A phenylalanine on a loop of the target is the landmark of this binding site: in the model, residues from all three variable loops of the binder gather around it. To one side lies a polar pocket lined with arginines and histidines, and to the other a helix offers a leucine and a lysine. The target is a histidine phosphatase family protein from Weeksellaceae, a family named for the histidine at the heart of its catalysis. The binder is a nanobody, a single antibody domain whose loops are called CDR1, CDR2 and CDR3. Every structure and every binding effect described here is computed, and none has been measured in a laboratory.

Target sequence: MKNLFLMRHAKSKWNENVSDQFRSITEIGEFKTKKIANYIHQNFELKFDKIFSSKAVRAKETSLLVKPILFPNQTIHIEDDLYTFSHYLLDKWIRNLDNELQNVLIFGHNPAFTDITNQLGNDMIYNLSTSGFVWIQFDSDDWKSIQKGKTIKIILPKEIK

Starting binder sequence: EVKLVESGGGLVQPGGSLRLSCAASGSIFLFASMGWYRQTPGKQRDLVADILSLGLPYYGDSVKGRFTISRDNTKNTVYLQMNSLKPEDTAVYYCYGVDSGENRYWGQGTQVTVSS

Co-folded model of the target and the binder:
Amino acid sequence: MKNLFLMRHAKSKWNENVSDQFRSITEIGEFKTKKIANYIHQNFELKFDKIFSSKAVRAKETSLLVKPILFPNQTIHIEDDLYTFSHYLLDKWIRNLDNELQNVLIFGHNPAFTDITNQLGNDMIYNLSTSGFVWIQFDSDDWKSIQKGKTIKIILPKEIK
Amino acid sequence: EVKLVESGGGLVQPGGSLRLSCAASGSIFLFASMGWYRQTPGKQRDLVADILSLGLPYYGDSVKGRFTISRDNTKNTVYLQMNSLKPEDTAVYYCYGVDSGENRYWGQGTQVTVSS
Repeated sequence: MKNLFLMRHAKSKWNENVSDQFRSITEIGEFKTKKIANYIHQNFELKFDKIFSSKAVRAKETSLLVKPILFPNQTIHIEDDLYTFSHYLLDKWIRNLDNELQNVLIFGHNPAFTDITNQLGNDMIYNLSTSGFVWIQFDSDDWKSIQKGKTIKIILPKEIK
Repeated sequence: EVKLVESGGGLVQPGGSLRLSCAASGSIFLFASMGWYRQTPGKQRDLVADILSLGLPYYGDSVKGRFTISRDNTKNTVYLQMNSLKPEDTAVYYCYGVDSGENRYWGQGTQVTVSS
């Protein structure tokens, strides 16, 4: 049994004098991220074998906000290849995960995350908003051979009080 | 109102070359990523090449070494130089872009046909 957890990075600043990789998150993005992380903590007993983040500043910042709430004692592993907007490249990355890992959380980007949710899960979404969370479960022992899985939960910040 | 406009497709013999270009119109922002996908009838779109705003390229396995992607950020334009073309490269090639808000854009597609 393999579990893939996705969280799209928080809402990010648009007018920074930096390239896309270095854009940081907004204060509203921080608030919404903490809100969704607290909701997950209060409603589910999730355990992760490994946590990965895109190298983009906004993804790293999002993961650091979530860490004290959902995985306080675990390391966030920065992955250059998770800085991608392509579900094709993201799918390749997922299928190359170590099979010893059963429960994997990744922080990353749209449209890759929306598309992977629709490709690999059984619930279709129009858009995974910033700080949105997805949990997909696969009946497989091997990441490389995963087929369409079951979408256990999709949690969006605007759905939470 | 943002549009991706492709050009450069056509008919070419095996071993020949084509250069595709794709320009973003109606946009004042720099795309975080631009690239190309291709589709043959009855199949899903496959990644051909992708290039980040900092110029880092990525290639699909079937085109690595034969195709070169580049971009001109001042014109918000992406190029695909296709060398050593094979009949299996025959497809509709779609320009692809992702803006800073992570919104996706597709071009209309341009036909590339490799046939003697």

Numbering runs sequentially along each chain, so it differs from the usual antibody schemes. The landmark is target Phe85. Each round makes one or more substitutions in the current best design, the parent, and a variant becomes the new parent only if it is predicted to bind better.

The first round is S33N/E102Q. In the starting design, Ser33 in CDR1 rests against target Phe85. Glu102 in CDR3 reaches into the polar pocket, with salt bridges to target Arg8 and Arg58 and hydrogen bonds to His9, His109 and the backbone of Asn110. With S33N/E102Q, predicted binding deteriorates greatly versus the parent, which stays in place. The model finds no reliable position for either new side chain. Glutamine is neutral and cannot form salt bridges, a plausible cause, but the pair doesn't separate its effect from that of Asn33.

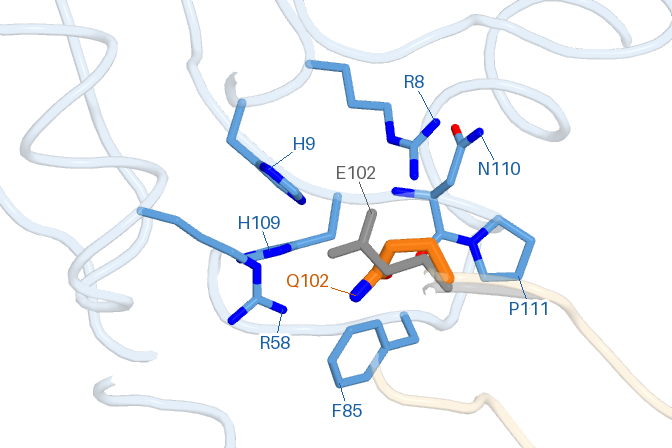
Close-up of E102Q laid onto the earlier design's pose, with the old side chain gray, the new one orange, and target residues including Arg8, Arg58 and His109 blue. These views use one predicted model apiece and draw its polar contacts as dashes; a bond that most other predictions lack is treated as absent in the text.

Next comes L52I/Y96F. Leu52 in CDR2 packs against target Tyr83 and Phe85, while the side chain of Tyr96 in CDR3 hydrogen-bonds to the backbone of Phe85. It is through L52I/Y96F that the binder is modified, and its modeled affinity for the target falls, so the parent is kept. Neither new residue is placed with confidence. Phenylalanine lacks tyrosine's hydroxyl and cannot replace that hydrogen bond, which may contribute, though Ile52 could matter too.

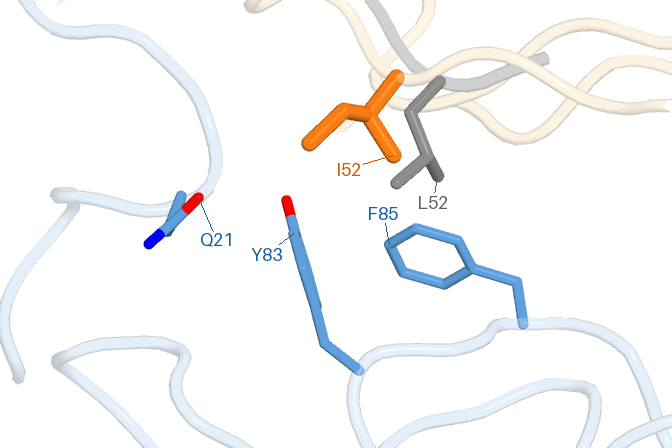
Close-up of L52I, with target residues Gln21, Tyr83 and Phe85.

The third round is a single substitution, A32G. Ala32, in CDR1, packs on target Asp20 and Phe85. Against the parent, A32G is predicted to leave a much poorer binder, and it isn't carried forward. The new contacts can't be read with any certainty. Glycine has no side chain to pack with, so lost contact is a reasonable inference.

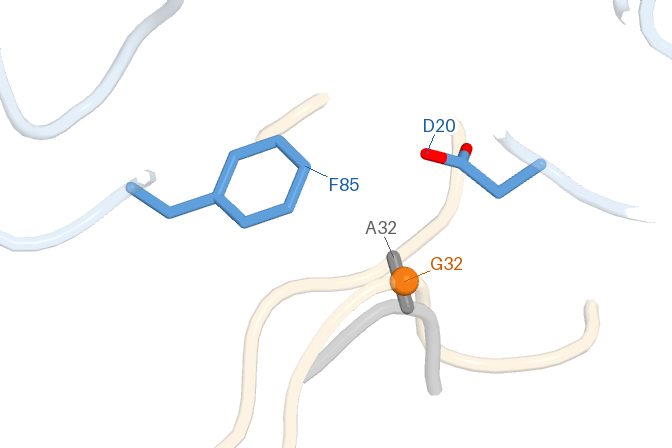
Close-up of A32G, with target residues Asp20 and Phe85.

D99L follows, at a CDR3 position with no steady contact to the target. Tried on the unchanged parent, D99L makes binding drop, per the model, and the parent remains. Leu99 makes no steady contact either, so the contacts don't explain the result.

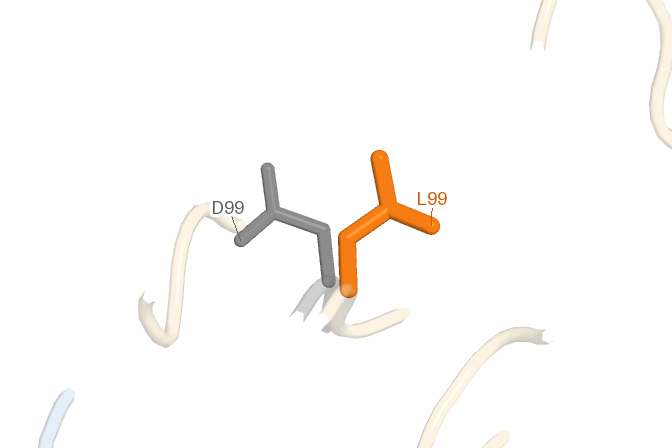
Close-up of D99L, where no target residue is close enough to be drawn.

The next round, A32G/L54D/Y96R, brings A32G back in company. Ala32 and Tyr96 have the contacts already described, and Leu54 in CDR2 only grazes target Ser19 and Gln21. I'd call A32G/L54D/Y96R a clear winner for predicted binding, far ahead of the parent, and it becomes the new parent. Gly32 now makes only faint contact with Asp20 and Phe85, and Asp54 skims Gln21 and Lys55. The side chain of Arg96 keeps the hydrogen bond to the backbone of Phe85. An acid near Lys55 is a sensible charge match, but this round cannot say which substitution earns the gain.

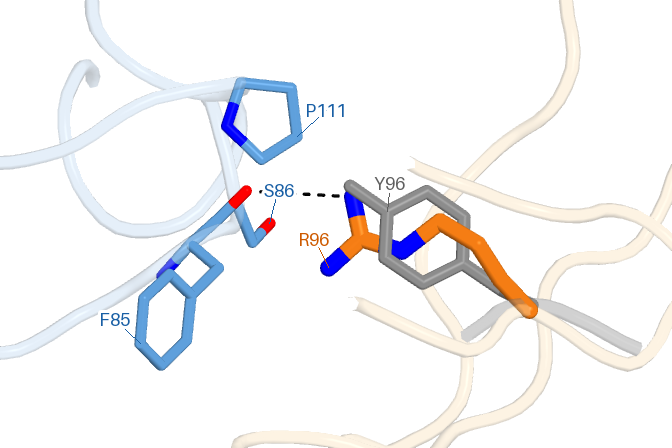
Close-up of Y96R, with target residues Phe85, Ser86 and Pro111.

From this new parent comes L52D/R96K/G101P. Leu52 still packs on Tyr83 and Phe85, Arg96 holds the Phe85 backbone, and Gly101 in CDR3 lightly touches target Arg8. The variant carrying L52D/R96K/G101P is predicted to associate far less readily than the parent, which stands. None of the three new residues has a dependable position. A charged aspartate is a poor match for the greasy surface that Leu52 covers, but Lys96 and Pro101 may share the blame.

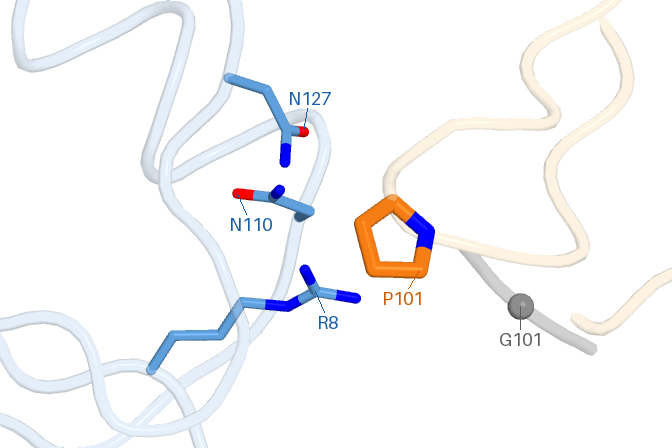
Close-up of G101P laid onto the earlier design's pose, with target residues Arg8, Asn110 and Asn127.

E102D tests the polar pocket by itself. Glu102 still bridges target Arg8 and Arg58, bonds to both histidines, and packs among His9, Phe85, His109 and Asn110. With E102D, predicted binding deteriorates greatly versus the parent, so Glu102 stays. Asp102 retains the salt bridge to Arg8, a hydrogen bond to His9 and packing on Asn110, but loses Arg58 and His109. The charge is the same and the side chain is shorter, so insufficient reach is the likely reason.

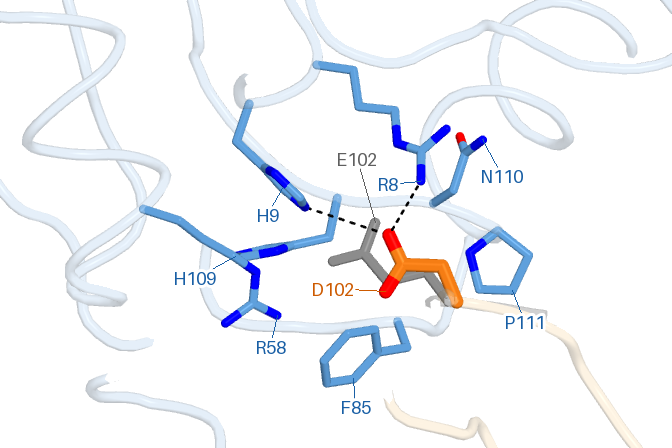
Close-up of E102D, with target residues including Arg8, His9, Arg58 and His109.

At the same position, the next round is E102Q alone, replacing the same web of salt bridges and hydrogen bonds. It is through E102Q that the binder is modified, and its predicted affinity falls steeply; the parent is unchanged. The model gives Gln102 no trustworthy placement. Glutamine matches glutamate closely in size but has no charge, which suggests that the negative charge itself matters between the two arginines.

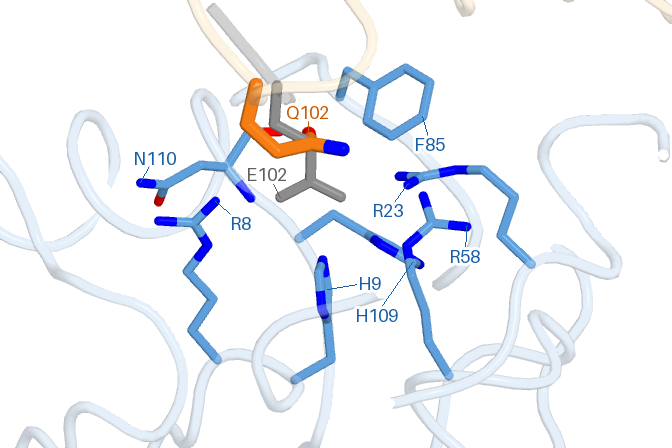
Close-up of E102Q, with target residues including Arg8, Arg23, Arg58 and His109.

F29Y/S33F turns to CDR1. Phe29 packs on target Trp14, and Ser33 sits against Phe85. Against the parent, F29Y/S33F is predicted to leave a far poorer binder, and neither substitution is kept. Both new side chains lack a confident position. Phenylalanine is much bulkier than serine, so crowding near Phe85 is possible, though the pairing leaves this unproven.

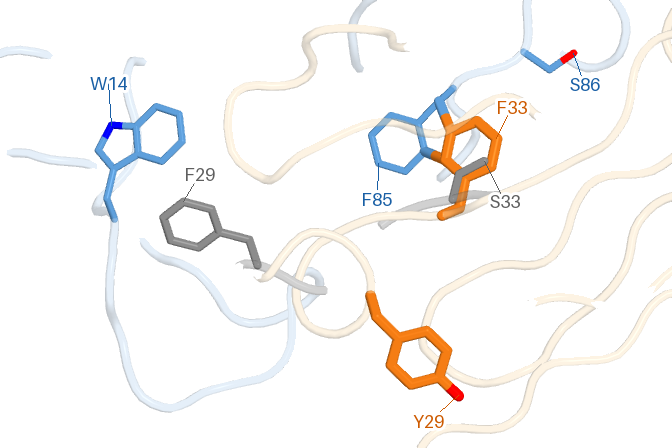
Close-up of S33F and F29Y, with target residues Trp14, Phe85 and Ser86.

G32Q/Y58W/R104Q touches three separate places. Gly32 scarcely meets Asp20 and Phe85. Tyr58 in CDR2 hydrogen-bonds to target Asp81 and packs on Leu89. Arg104 in CDR3 packs on Pro111 and forms a salt bridge with Asp115. With G32Q/Y58W/R104Q tried, binding holds about steady, per the model, and the parent is retained. Gln32 packs on Asp20 and Phe85, Trp58 keeps Leu89 but loses Asp81, and Gln104 keeps Pro111 while trading its salt bridge for a hydrogen bond. Gains and losses may simply cancel.

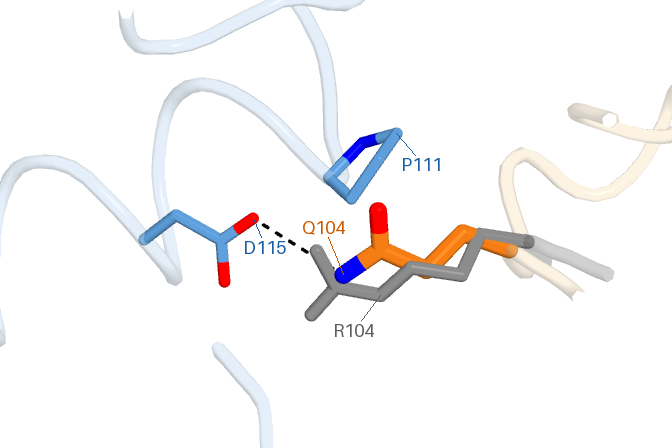
Close-up of R104Q, with target residues Pro111 and Asp115.

Y58N then stands alone, at the tyrosine that bonds to Asp81 and packs on Leu89. I'd call Y58N a winner for predicted binding to the target, and it joins the parent. Asn58 still packs on Leu89 but gives up the bond to Asp81. The listed contacts don't account for the improvement.

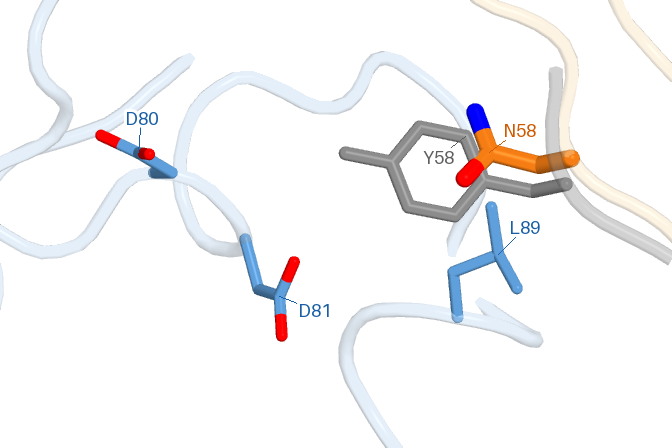
Close-up of Y58N, with target residues Asp80, Asp81 and Leu89.

R96Y/V98I/G101D works along CDR3. The Arg96 side chain bonds to the backbone of Phe85, Val98 packs on Phe85 and Pro111, and Gly101 uses its own backbone to hydrogen-bond to Arg8. The variant with R96Y/V98I/G101D is predicted to associate much less readily than the parent, which remains. Ile98 and Asp101 reproduce the contacts of the residues they replace, whereas Tyr96 has no steady contact. The loss at position 96 is the visible difference, but not proof of cause.

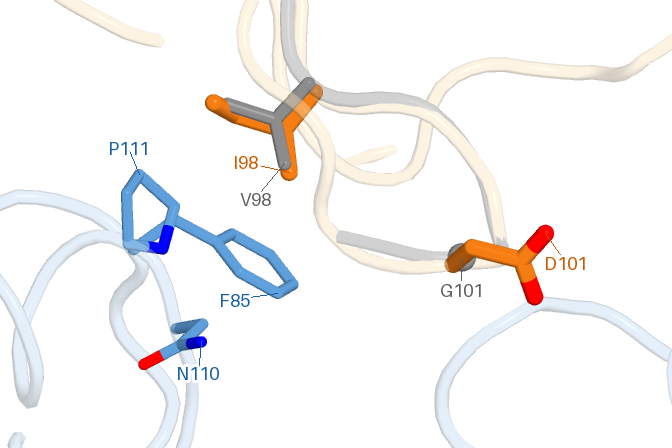
Close-up of V98I and G101D, with target residues Phe85, Asn110 and Pro111.

R96Y alone follows, restoring the tyrosine of the starting design in place of the arginine that holds the Phe85 backbone. With R96Y, predicted binding deteriorates greatly versus the parent, so Arg96 stays. Tyr96 now just brushes Ser86. The missing hydrogen bond is a likely reason, and in this parent the arginine clearly matters to the prediction.

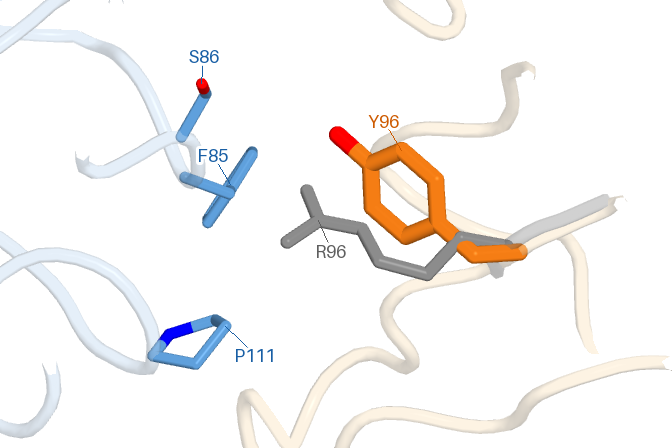
Close-up of R96Y, with target residues Phe85, Ser86 and Pro111.

In V98I/S100T, Val98 packs on Phe85 and Pro111, while Ser100 packs on Trp14 and bonds through its backbone to Arg23. It is through V98I/S100T that the binder is modified, and its predicted affinity falls sharply; the parent holds. Ile98 keeps its packing and Thr100 its backbone bond, but the contact with Trp14 disappears, as does Arg96's bond to Phe85. Slightly larger side chains may disturb the loop, though the two can't be told apart.

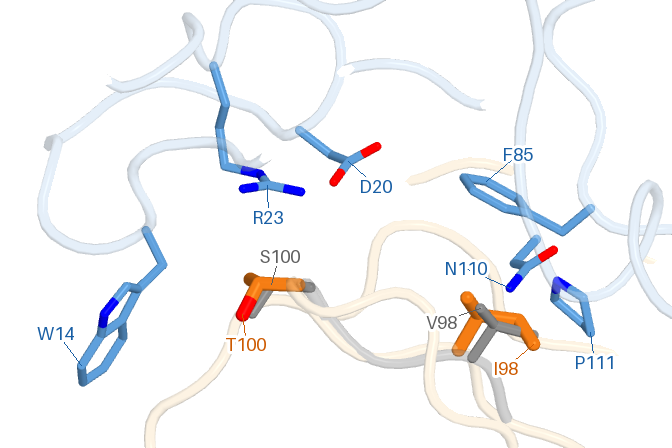
Close-up of V98I and S100T, with target residues including Trp14, Arg23, Phe85 and Pro111.

F29A/L56K pairs two loops. Phe29 now only skims target Trp14 and Glu16, and Leu56 in CDR2 has no steady contact. Against the parent, F29A/L56K is predicted to leave a better binder, and both substitutions are carried forward. Ala29 touches nothing steadily, while Lys56 forms a salt bridge with Asp81. That pairing of opposite charges is the plausible source of the gain, though F29A is not tested separately.

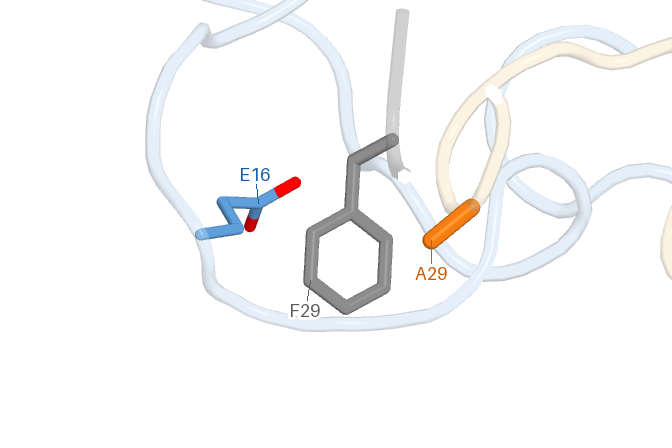
Close-up of F29A, with target residue Glu16.

D50H/V98I is built on this parent. Asp50 in CDR2 slightly touches Ser86 and Leu89, and Val98 packs as before. With D50H/V98I tried, binding drops heavily, per the model, and the parent is kept. Neither new residue is positioned reliably, so the contacts give no clear reason.

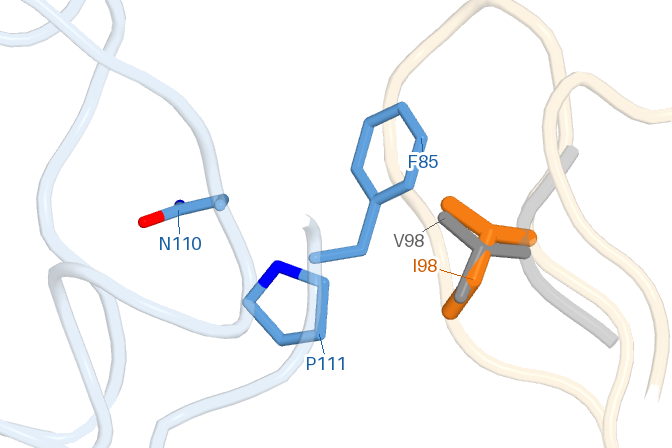
Close-up of V98I, with target residues Phe85, Asn110 and Pro111.

E102H returns to the glutamate that spans Arg8, Arg58 and the two histidines. I'd call E102H a marked loser for predicted binding to the target, and the parent stands. His102 has no confident placement. Histidine cannot supply glutamate's negative charge, which probably leaves the arginines unmatched.

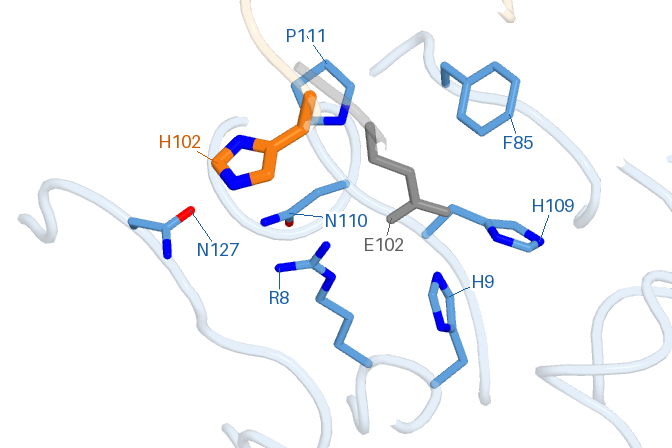
Close-up of E102H, with target residues including Arg8, His9, His109 and Asn110.

The overall best is therefore the parent from F29A/L56K. It differs from the starting design by F29A/A32G/L54D/L56K/Y58N/Y96R and is predicted to bind far better.

Best binder sequence: EVKLVESGGGLVQPGGSLRLSCAASGSIALFGSMGWYRQTPGKQRDLVADILSDGKPNYGDSVKGRFTISRDNTKNTVYLQMNSLKPEDTAVYYCRGVDSGENRYWGQGTQVTVSS

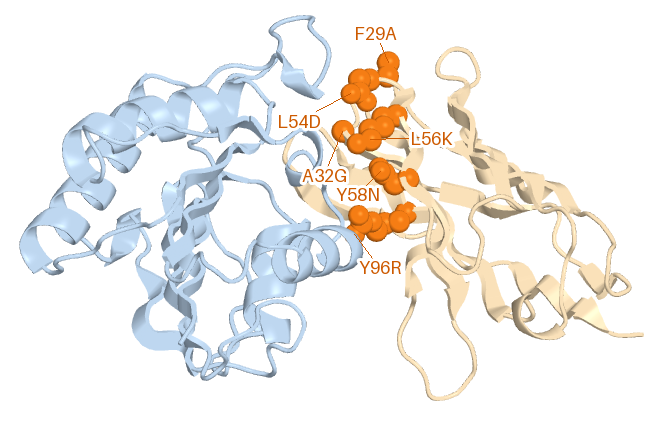
The whole final complex, with the target pale blue, the binder pale orange, and the side chains that differ from the start shown as orange spheres.

What does this target want from a binder? The predictions favor, above all, a glutamate at position 102. Aspartate, glutamine and histidine each fare far worse there alone, so both negative charge and reach seem to matter in the pocket of Arg8, His9, Arg58 and His109. Next is arginine at 96, whose side chain holds the backbone of Phe85; returning to tyrosine is costly in the improved design.

Around Phe85, the predictions favor a greasy leucine at 52, a small serine at 33 and a valine at 98. Their replacements all do worse, but always alongside other changes, so these lessons are tentative. Position 32 depends on context: glycine hurts the starting design yet sits within the best one.

Toward the helix, asparagine at 58 is favored over tyrosine, and charge pairing looks useful: in the final model Lys56 meets Asp81, Asp54 meets Lys55, and Asp61 meets Lys92. Only the asparagine is isolated by a round of its own. Arg104 pairs with Asp115, though glutamine is tolerated there in company. What the predictions advise against is a neutral or shortened side chain at 102, losing the arginine at 96, and, more cautiously, charge at 52 or bulk at 33.